Mutating an antibody against acyl carrier protein

The target is a bacterial acyl carrier protein: MSVQHEIRQFIIDNFLMGQDSDDLKDDSSFLEEGVIDSTGVLELVGFLEENYNIKVEDEELIPENLDSIKNICAYIKLKRSN

The starting antibody Fv, numbered sequentially along each chain: VH: QVQLQESGPGLVKPSETLSLTCTVSGGSVSRRNLYWGWIRQPPGKGLEWIGSIDHSGSTYYNPSLKSRVTISVDTSKNQFSLKMNSMTAADTAVYYCARETEGSYDAFGLSLRLRVRYWGQGTLVTVSS VL: QSALTQPPSVSGAPGQRVAISCTGSSANIGAGMAVHWYQQLPRTAPKLLIYGGSLRASGVPDRFSGSQSGTSASLVITGLQPEDEADYFCQSWDVSLNAAVFGTGTKVTVL

A model of the two together, with the target as the first chain:
Amino acid sequence: MSVQHEIRQFIIDNFLMGQDSDDLKDDSSFLEEGVIDSTGVLELVGFLEENYNIKVEDEELIPENLDSIKNICAYIKLKRSN
Amino acid sequence: QVQLQESGPGLVKPSETLSLTCTVSGGSVSRRNLYWGWIRQPPGKGLEWIGSIDHSGSTYYNPSLKSRVTISVDTSKNQFSLKMNSMTAADTAVYYCARETEGSYDAFGLSLRLRVRYWGQGTLVTVSS
Amino acid sequence: QSALTQPPSVSGAPGQRVAISCTGSSANIGAGMAVHWYQQLPRTAPKLLIYGGSLRASGVPDRFSGSQSGTSASLVITGLQPEDEADYFCQSWDVSLNAAVFGTGTKVTVL
Repeated sequence: MSVQHEIRQFIIDNFLMGQDSDDLKDDSSFLEEGVIDSTGVLELVGFLEENYNIKVEDEELIPENLDSIKNICAYIKLKRSN
Repeated sequence: QVQLQESGPGLVKPSETLSLTCTVSGGSVSRRNLYWGWIRQPPGKGLEWIGSIDHSGSTYYNPSLKSRVTISVDTSKNQFSLKMNSMTAADTAVYYCARETEGSYDAFGLSLRLRVRYWGQGTLVTVSS
Repeated sequence: QSALTQPPSVSGAPGQRVAISCTGSSANIGAGMAVHWYQQLPRTAPKLLIYGGSLRASGVPDRFSGSQSGTSASLVITGLQPEDEADYFCQSWDVSLNAAVFGTGTKVTVL
């Protein structure tokens, strides 16, 4: 499966309680749409580190990296190319 | 796309109960981390938050209105509703239903108490004998 | 007072900068509660413009910016355009009331 599909499925399963993704577009802001709370950001980071073998640094916990499926996919691509 | 639509009577007699319903499409009223709210605006005036209900059925009311207000959710119809007792001319307003987000988002250092992302188009309720 | 205070009106010519103040208290903005801003075009519902003090909602041009400090917040519109003529409301949470509180509203007129 693509990284995008894996991220989307994780968000649906863990934060939307398995509900349909109709109100979750790839560029939807998690902050703006209330998808993830503070505990959810930490759970997301744990998932990314484990599944994509990357290290998320504290200064990388910013909306530009983590606030949408699209941002996360771009962030993973960048981290893997390093 | 999430859409909210108010329905209910446009005219209410003094001392009677207003009953409004908001129908949600493109999203679920059962979604975690969201609140479903009512906000009103008297003609030519500012906005007043009435109250909200979350996915668990917990309600939150403006203290100035709390004694007269009930907000409820019907998950089977994907709707939420407002009842406001003892209406007076001062309650004449456009009533908006709203989808709200809650809470702090501590990982980004933000305290994001209740903001309205989606508004219904509003329905005018006139209180007149 | 249970409302956030805004100037009743501000005006500017196209291309100019206008700023809208939002003044609260230690029970809301001064308690660290974020300020959100809404734009209301004539005869329409309000629309989320800025949230969390400074974050732009989706589709909002970068000529809109927000900030907050102490008990106050500010919305700045640069490069003012005719379509920016609207009412603008700030909103926060009041911990003493346990309620959302809105600003008194500001009409922006484009000259």

All structures and binding effects here are predictions from modelled interfaces, and none is a measurement.

1. Q: What does VH N33→R / VH L34→F / VL S58→E do? VH N33 and L34 graze the target around G34, while VL S58 hydrogen-bonds to target E32. A: The calculation strongly disfavors this mutant, and the starting design remains the running best. No reliable binding pose emerges. A glutamate beside target E32 could be repelled, and the larger VH side chains could crowd the interface, but these possibilities cannot be separated.

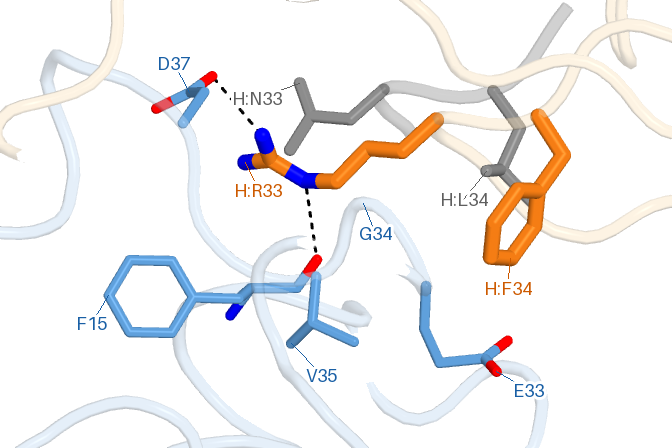
VH N33→R / L34→F near target E33, G34, V35 and D37, with old side chains gray, new ones orange and target residues blue. The close-ups each come from a single predicted structure, whose polar contacts are dashed; the text follows the consensus of the predictions, so the two can differ.

2. Q: Does VH V116→A matter, given that this CDR-H3 valine makes no stable contact with the target? A: Predicted affinity increases, and the mutant becomes the running best. The alanine makes no stable contact either. Elsewhere, VH R31 gains packing against target D20, while VH Y105 and A107 lose some of theirs. The smaller side chain may let the loop settle differently, though the contacts offer no clear explanation.

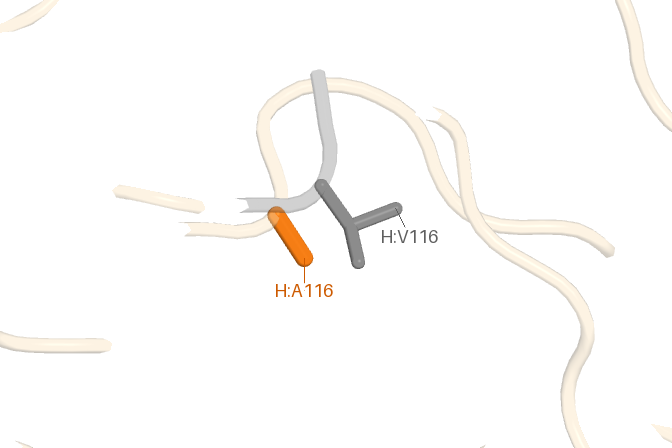
VH V116→A, with no target residue close enough to draw.

3. Q: What about VH F108→M / VH S111→T? In the running best, neither CDR-H3 residue touches the target consistently. A: The pair is predicted to boost binding and is carried forward. VH M108 packs against target P63, while VH T111 stays out of contact. VH T101 also gains a hydrogen bond to the backbone of target L31. Flexible methionine may fit this nonpolar surface better than a rigid ring, although this mutant alone cannot assign the credit.

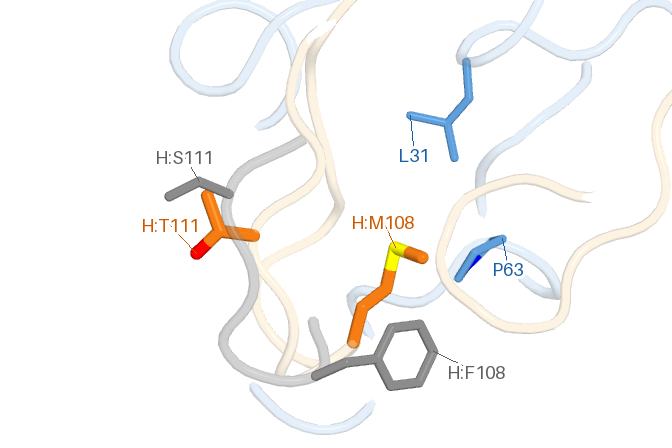
VH F108→M / S111→T with target L31 and P63.

4. Q: How does VH S28→L / VH Y105→N / VL Y51→I fare? VH S28 hydrogen-bonds to target Q19 and D20. VH Y105 lies against target L31, V41, I62, P63, L66 and D67, and framework residue VL Y51 contacts target S29, L31 and E32. A: It is predicted to bind far more weakly and is dropped. VH L28 only brushes target Q19, VH N105 only brushes L31, and VL I51 keeps just E32. Losing both aromatic rings and the serine's hydrogen bonds probably removes too much of the interface.

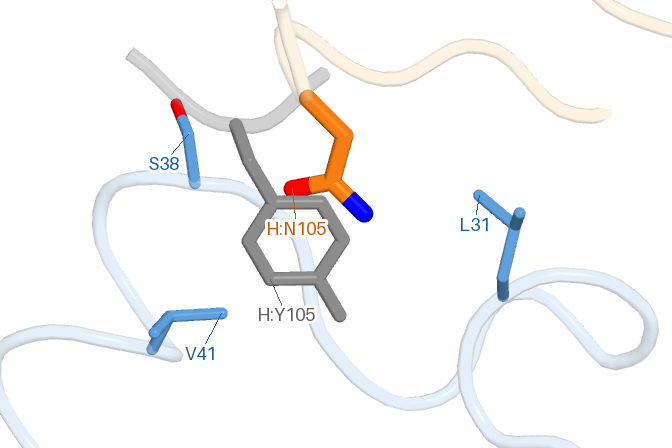
VH Y105→N with target L31, S38 and V41, the old binder overlaid on the new pose.

5. Q: What happens with VH L34→Y / VL A57→R? The leucine lightly touches target E33 and G34, and the alanine lightly touches target E32. A: Predicted affinity decreases sharply, so neither mutation is kept. The model finds no convincing pose. Both mutants with an aromatic residue at VH 34 end this way, which hints at limited room, but each carries other changes too.

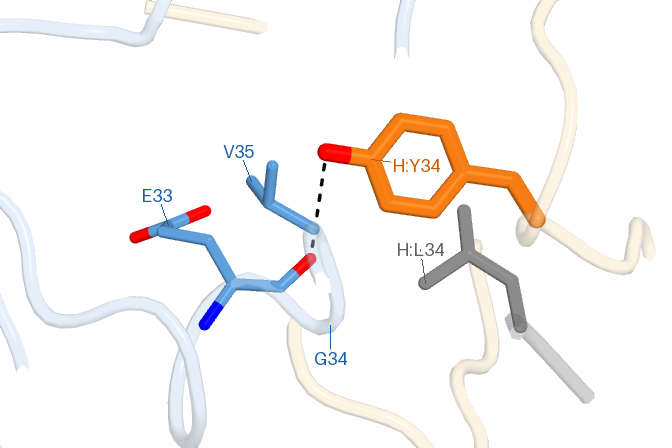
VH L34→Y beside target E33, G34 and V35.

6. Q: What comes of VH G26→V / VH G103→N / VH D106→E? VH G26 skims target D23, VH G103 skims target L31, and VH D106 packs against target L61. A: The calculation favors this mutant, which becomes the running best. VH N103 packs against target L31 and hydrogen-bonds to its backbone, something glycine has no side chain to do. VH V26 still only skims the target, and VH E106 has no stable contact. New hydrogen bonds also link VH R99 and T101 to the target's E32 backbone, and VH Y105 to its I36 backbone, though T101 loses its bond to L31. This rearranged network may account for the gain.

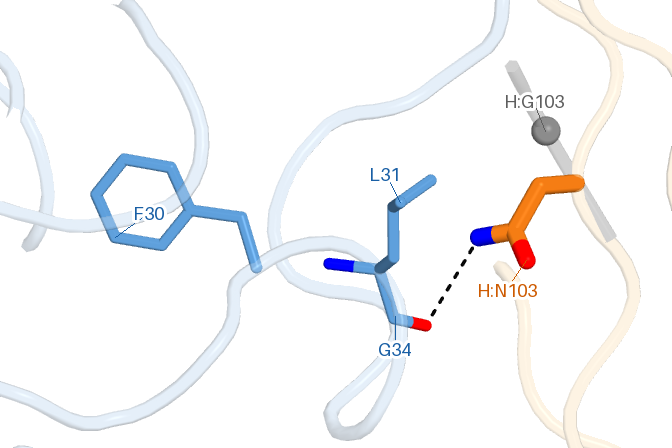
VH G103→N with target F30, L31 and G34.

7. Q: What is the effect of VH Y105→W / VL R56→S? The tyrosine now packs against target L31, I36, D37, S38 and V41, besides its bond to the I36 backbone. VL R56 just reaches target E32. A: This mutant is predicted to bind more weakly and is set aside. VH W105 keeps target L31 and V41 but trades I36 through S38 for I62, P63, L66 and D67, and VL S56 makes no stable contact. The larger ring may not fit the tyrosine's site, though the VL mutation could contribute.

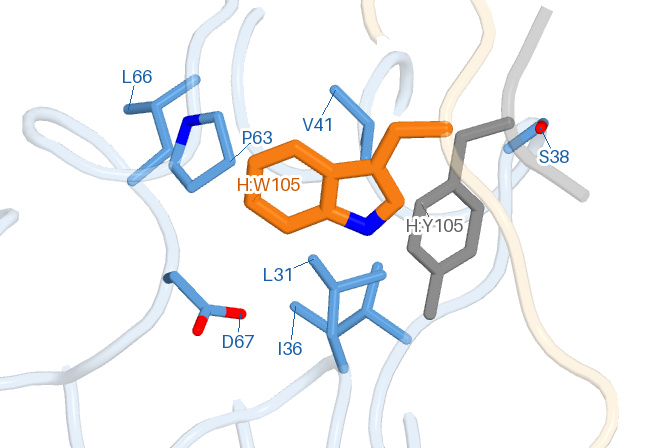
VH Y105→W with target L31, I36, V41, P63 and L66.

8. Q: And VH Y105→R / VH R117→P? The tyrosine covers the target patch around L31, I36 and V41, while VH R117 packs against target E32 and forms a salt bridge with it. A: The pair is predicted to diminish binding greatly, leaving the running best in place. VH R105 merely grazes target S38, and VH P117 keeps the packing without the salt bridge. A charged side chain probably suits the largely nonpolar patch poorly, and proline may also distort the loop.

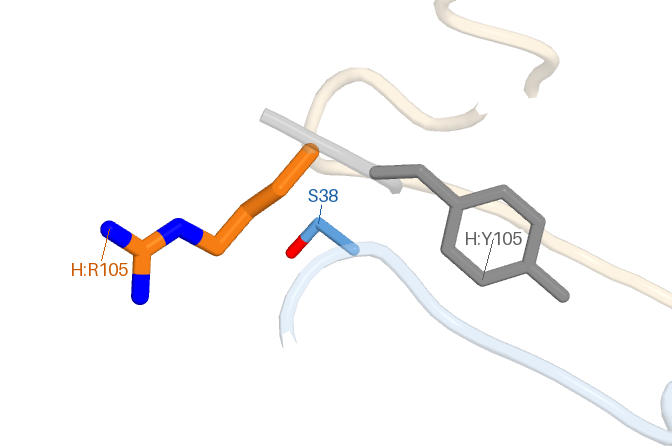
VH Y105→R near target S38, the old binder overlaid on the new pose.

9. Q: What does the reversion VH M108→F do by itself? In the running best, the methionine nestles against target V41, L61, I62 and P63. A: Predicted affinity decreases, so methionine stays. The phenylalanine keeps target L61, I62 and P63 but misses V41, and neighboring VH A107 loses target L42. Both side chains are hydrophobic, so shape and flexibility are the likely difference.

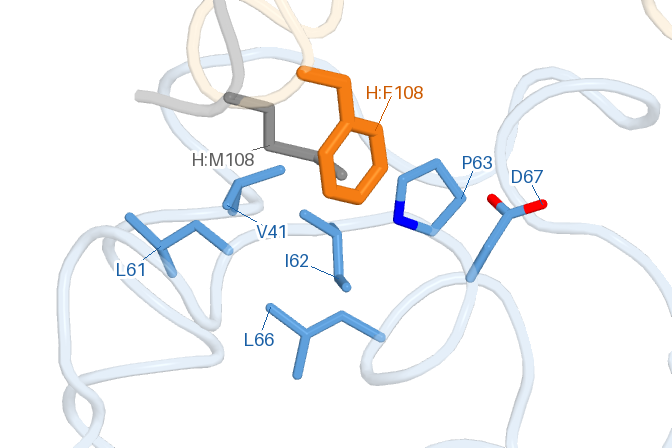
VH M108→F among target V41, L61, I62 and P63.

10. Q: Where does VH G27→R / VH Y105→V / VL R56→N land? VH G27 lightly touches target D20, VH Y105 occupies the patch around target I36, and VL R56 lightly touches target E32. A: Predicted affinity is about the same, and the running best is retained. VH V105 holds target L31, I36, D37 and V41, while VH R27 grazes Q19 and VL N56 has no stable contact. VH N103 picks up a bond to the target's I36 backbone, and VH N33 one to D37. A small hydrophobic residue seems adequate at VH 105, at least in this company.

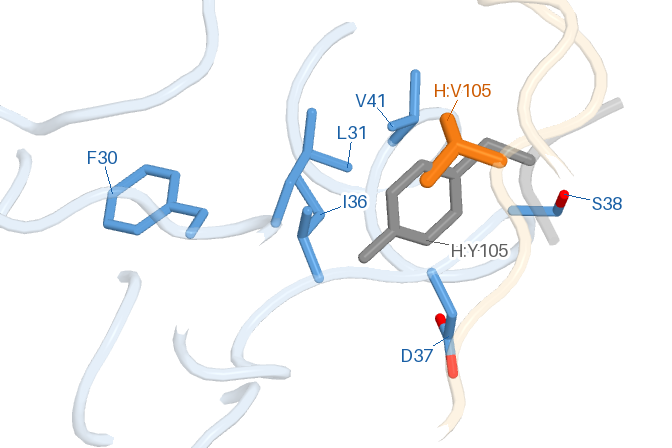
VH Y105→V with target L31, I36, D37 and V41.

11. Q: What follows from VH R115→M, where the arginine hydrogen-bonds to the backbone of target L31? A: The mutation is disfavored by the calculation and is not kept. Methionine packs against target E32 but cannot donate the hydrogen bond. That bond, and a positive charge near an acidic surface, are probably what arginine offers. VH S28 and R31 also lose contact with target D20, but the same happens in mutant 10 with no net cost.

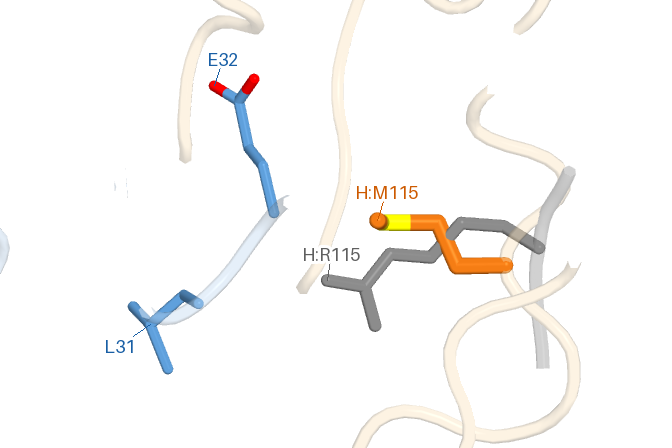
VH R115→M beside target L31 and E32.

12. Q: Does reverting VH E106→D change anything, when the glutamate has no stable target contact? A: The reversion is predicted to diminish binding, so glutamate remains. Aspartate makes no stable contact either, but VH R99, N103 and Y105 lose their bonds to the target backbone at E32, L31 and I36, respectively. Other bonds form, apparently without compensating. The longer side chain may help indirectly, by supporting the shape of CDR-H3.

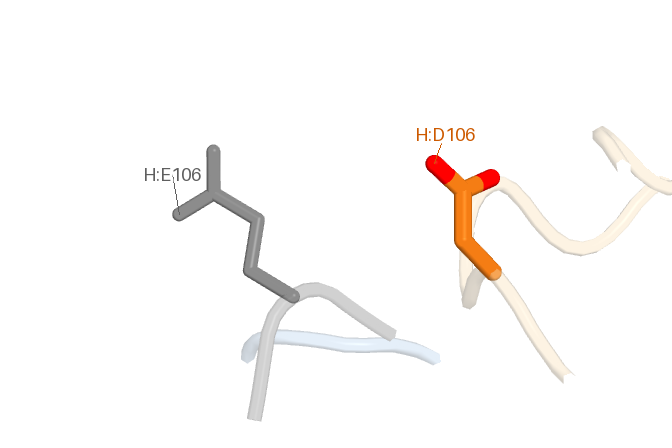
VH E106→D, the old binder overlaid on the new pose, with no target residue close enough to draw.

13. Q: What about reverting VH V26→G / VH M108→F together? The valine skims target D23, and the methionine packs against target V41, L61, I62 and P63. A: This mutant is predicted to bind much more weakly and is discarded. VH G26 still skims target D23, while VH F108 contacts V41, L61 and L66 but misses I62 and P63. The drop exceeds that for VH M108→F alone, suggesting that VH V26 helps, although its own contacts do not show how.

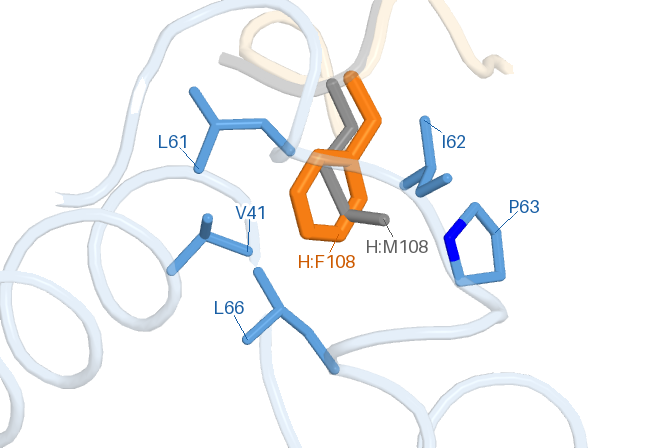
VH M108→F with target V41, L61, I62, P63 and L66.

14. Q: How does VH R31→L / VH L112→D turn out? The arginine packs against target L16 and D20, forms a salt bridge with D20, and hydrogen-bonds to the backbone of E33 and G34. VH L112 brushes target L31. A: The calculation strongly disfavors it, and the running best stands. The pose shifts, with VH L31 packing against target L16 and M17 and VH D112 out of contact. Losing the arginine's polar bonds is a plausible cause, as is adding negative charge near an acidic target.

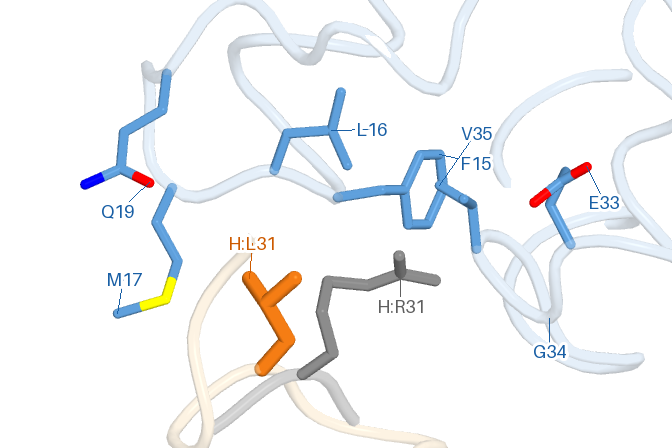
VH R31→L with target L16, M17, E33 and G34.

15. Q: What does VL Y51→N / VL R56→F bring? The tyrosine rests against target L31 and E32, and the arginine just reaches target E32. A: Predicted affinity decreases steeply, and the pair is dropped. No dependable pose is found. Both mutants that replace VL Y51 fare very poorly in the calculation, so its ring may be an important support, though it is never changed alone.

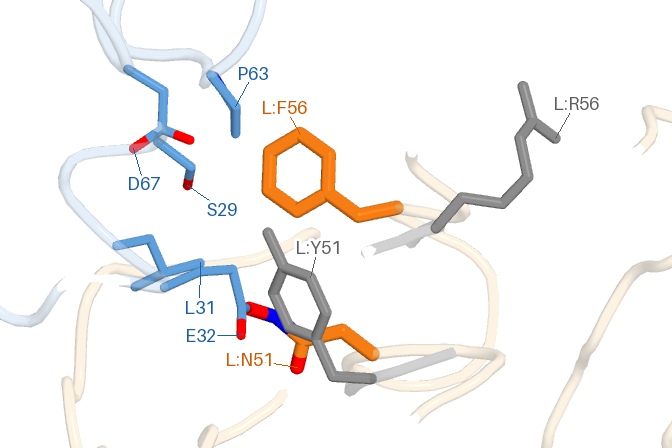
VL Y51→N / R56→F with target S29, L31 and E32.

16. Q: What results from VH R32→D / VL L55→Q / VL S58→T? VH R32 forms a salt bridge with target D37, VL L55 brushes target L31, and VL S58 hydrogen-bonds to target E32. A: The combination is predicted to diminish binding and is not kept. VL T58 preserves the hydrogen bonds, VL Q55 loses contact, and VH D32 only grazes target M17 and G34. The charge reversal is the likeliest cause, since it replaces an attraction to target D37 with possible repulsion.

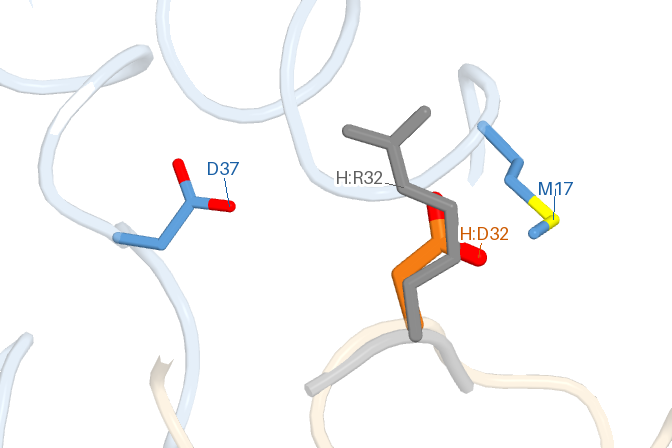
VH R32→D with target M17 and D37.

The best design overall is mutant 6, which carries VH G26→V / G103→N / D106→E / F108→M / S111→T / V116→A. It is predicted to bind far more tightly than the starting design, with a confidently modelled interface.

Its sequence is: VH: QVQLQESGPGLVKPSETLSLTCTVSVGSVSRRNLYWGWIRQPPGKGLEWIGSIDHSGSTYYNPSLKSRVTISVDTSKNQFSLKMNSMTAADTAVYYCARETENSYEAMGLTLRLRARYWGQGTLVTVSS VL: QSALTQPPSVSGAPGQRVAISCTGSSANIGAGMAVHWYQQLPRTAPKLLIYGGSLRASGVPDRFSGSQSGTSASLVITGLQPEDEADYFCQSWDVSLNAAVFGTGTKVTVL

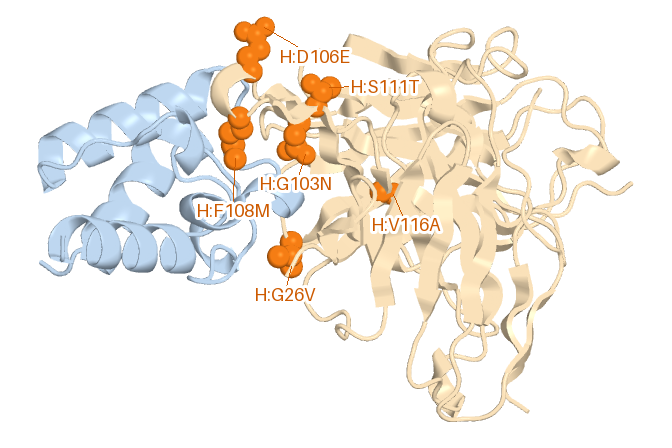
The final complex, with the target pale blue, the binder pale orange and side chains that differ from the start as orange spheres.

So what does this target want? The predictions favor positive charge facing its acidic residues: VH R31 at target D20, VH R32 at D37, VH R99 at E33 and VH R117 at E32. They also favor hydrogen-bond donors along the target backbone from L31 to I36, notably VH R115, with VH T101, N103 and Y105 alongside. VL S58 and VH Y118 add bonds to target E32 and E33.

On the nonpolar surface, the predictions favor methionine over phenylalanine at VH 108, against target V41, L61, I62 and P63. VH 105 appears to suit tyrosine or valine, and VL Y51 seems worth keeping against target L31 and E32. VH E106, VH A116 and probably VH V26 are favored despite little or no direct contact.

The changes to avoid are less certain, because most were tested in combination. The calculation disfavors mutants that remove interface arginines on VH, add acidic residues facing the target, put an aromatic ring at VH 34, or place asparagine, arginine or tryptophan at VH 105.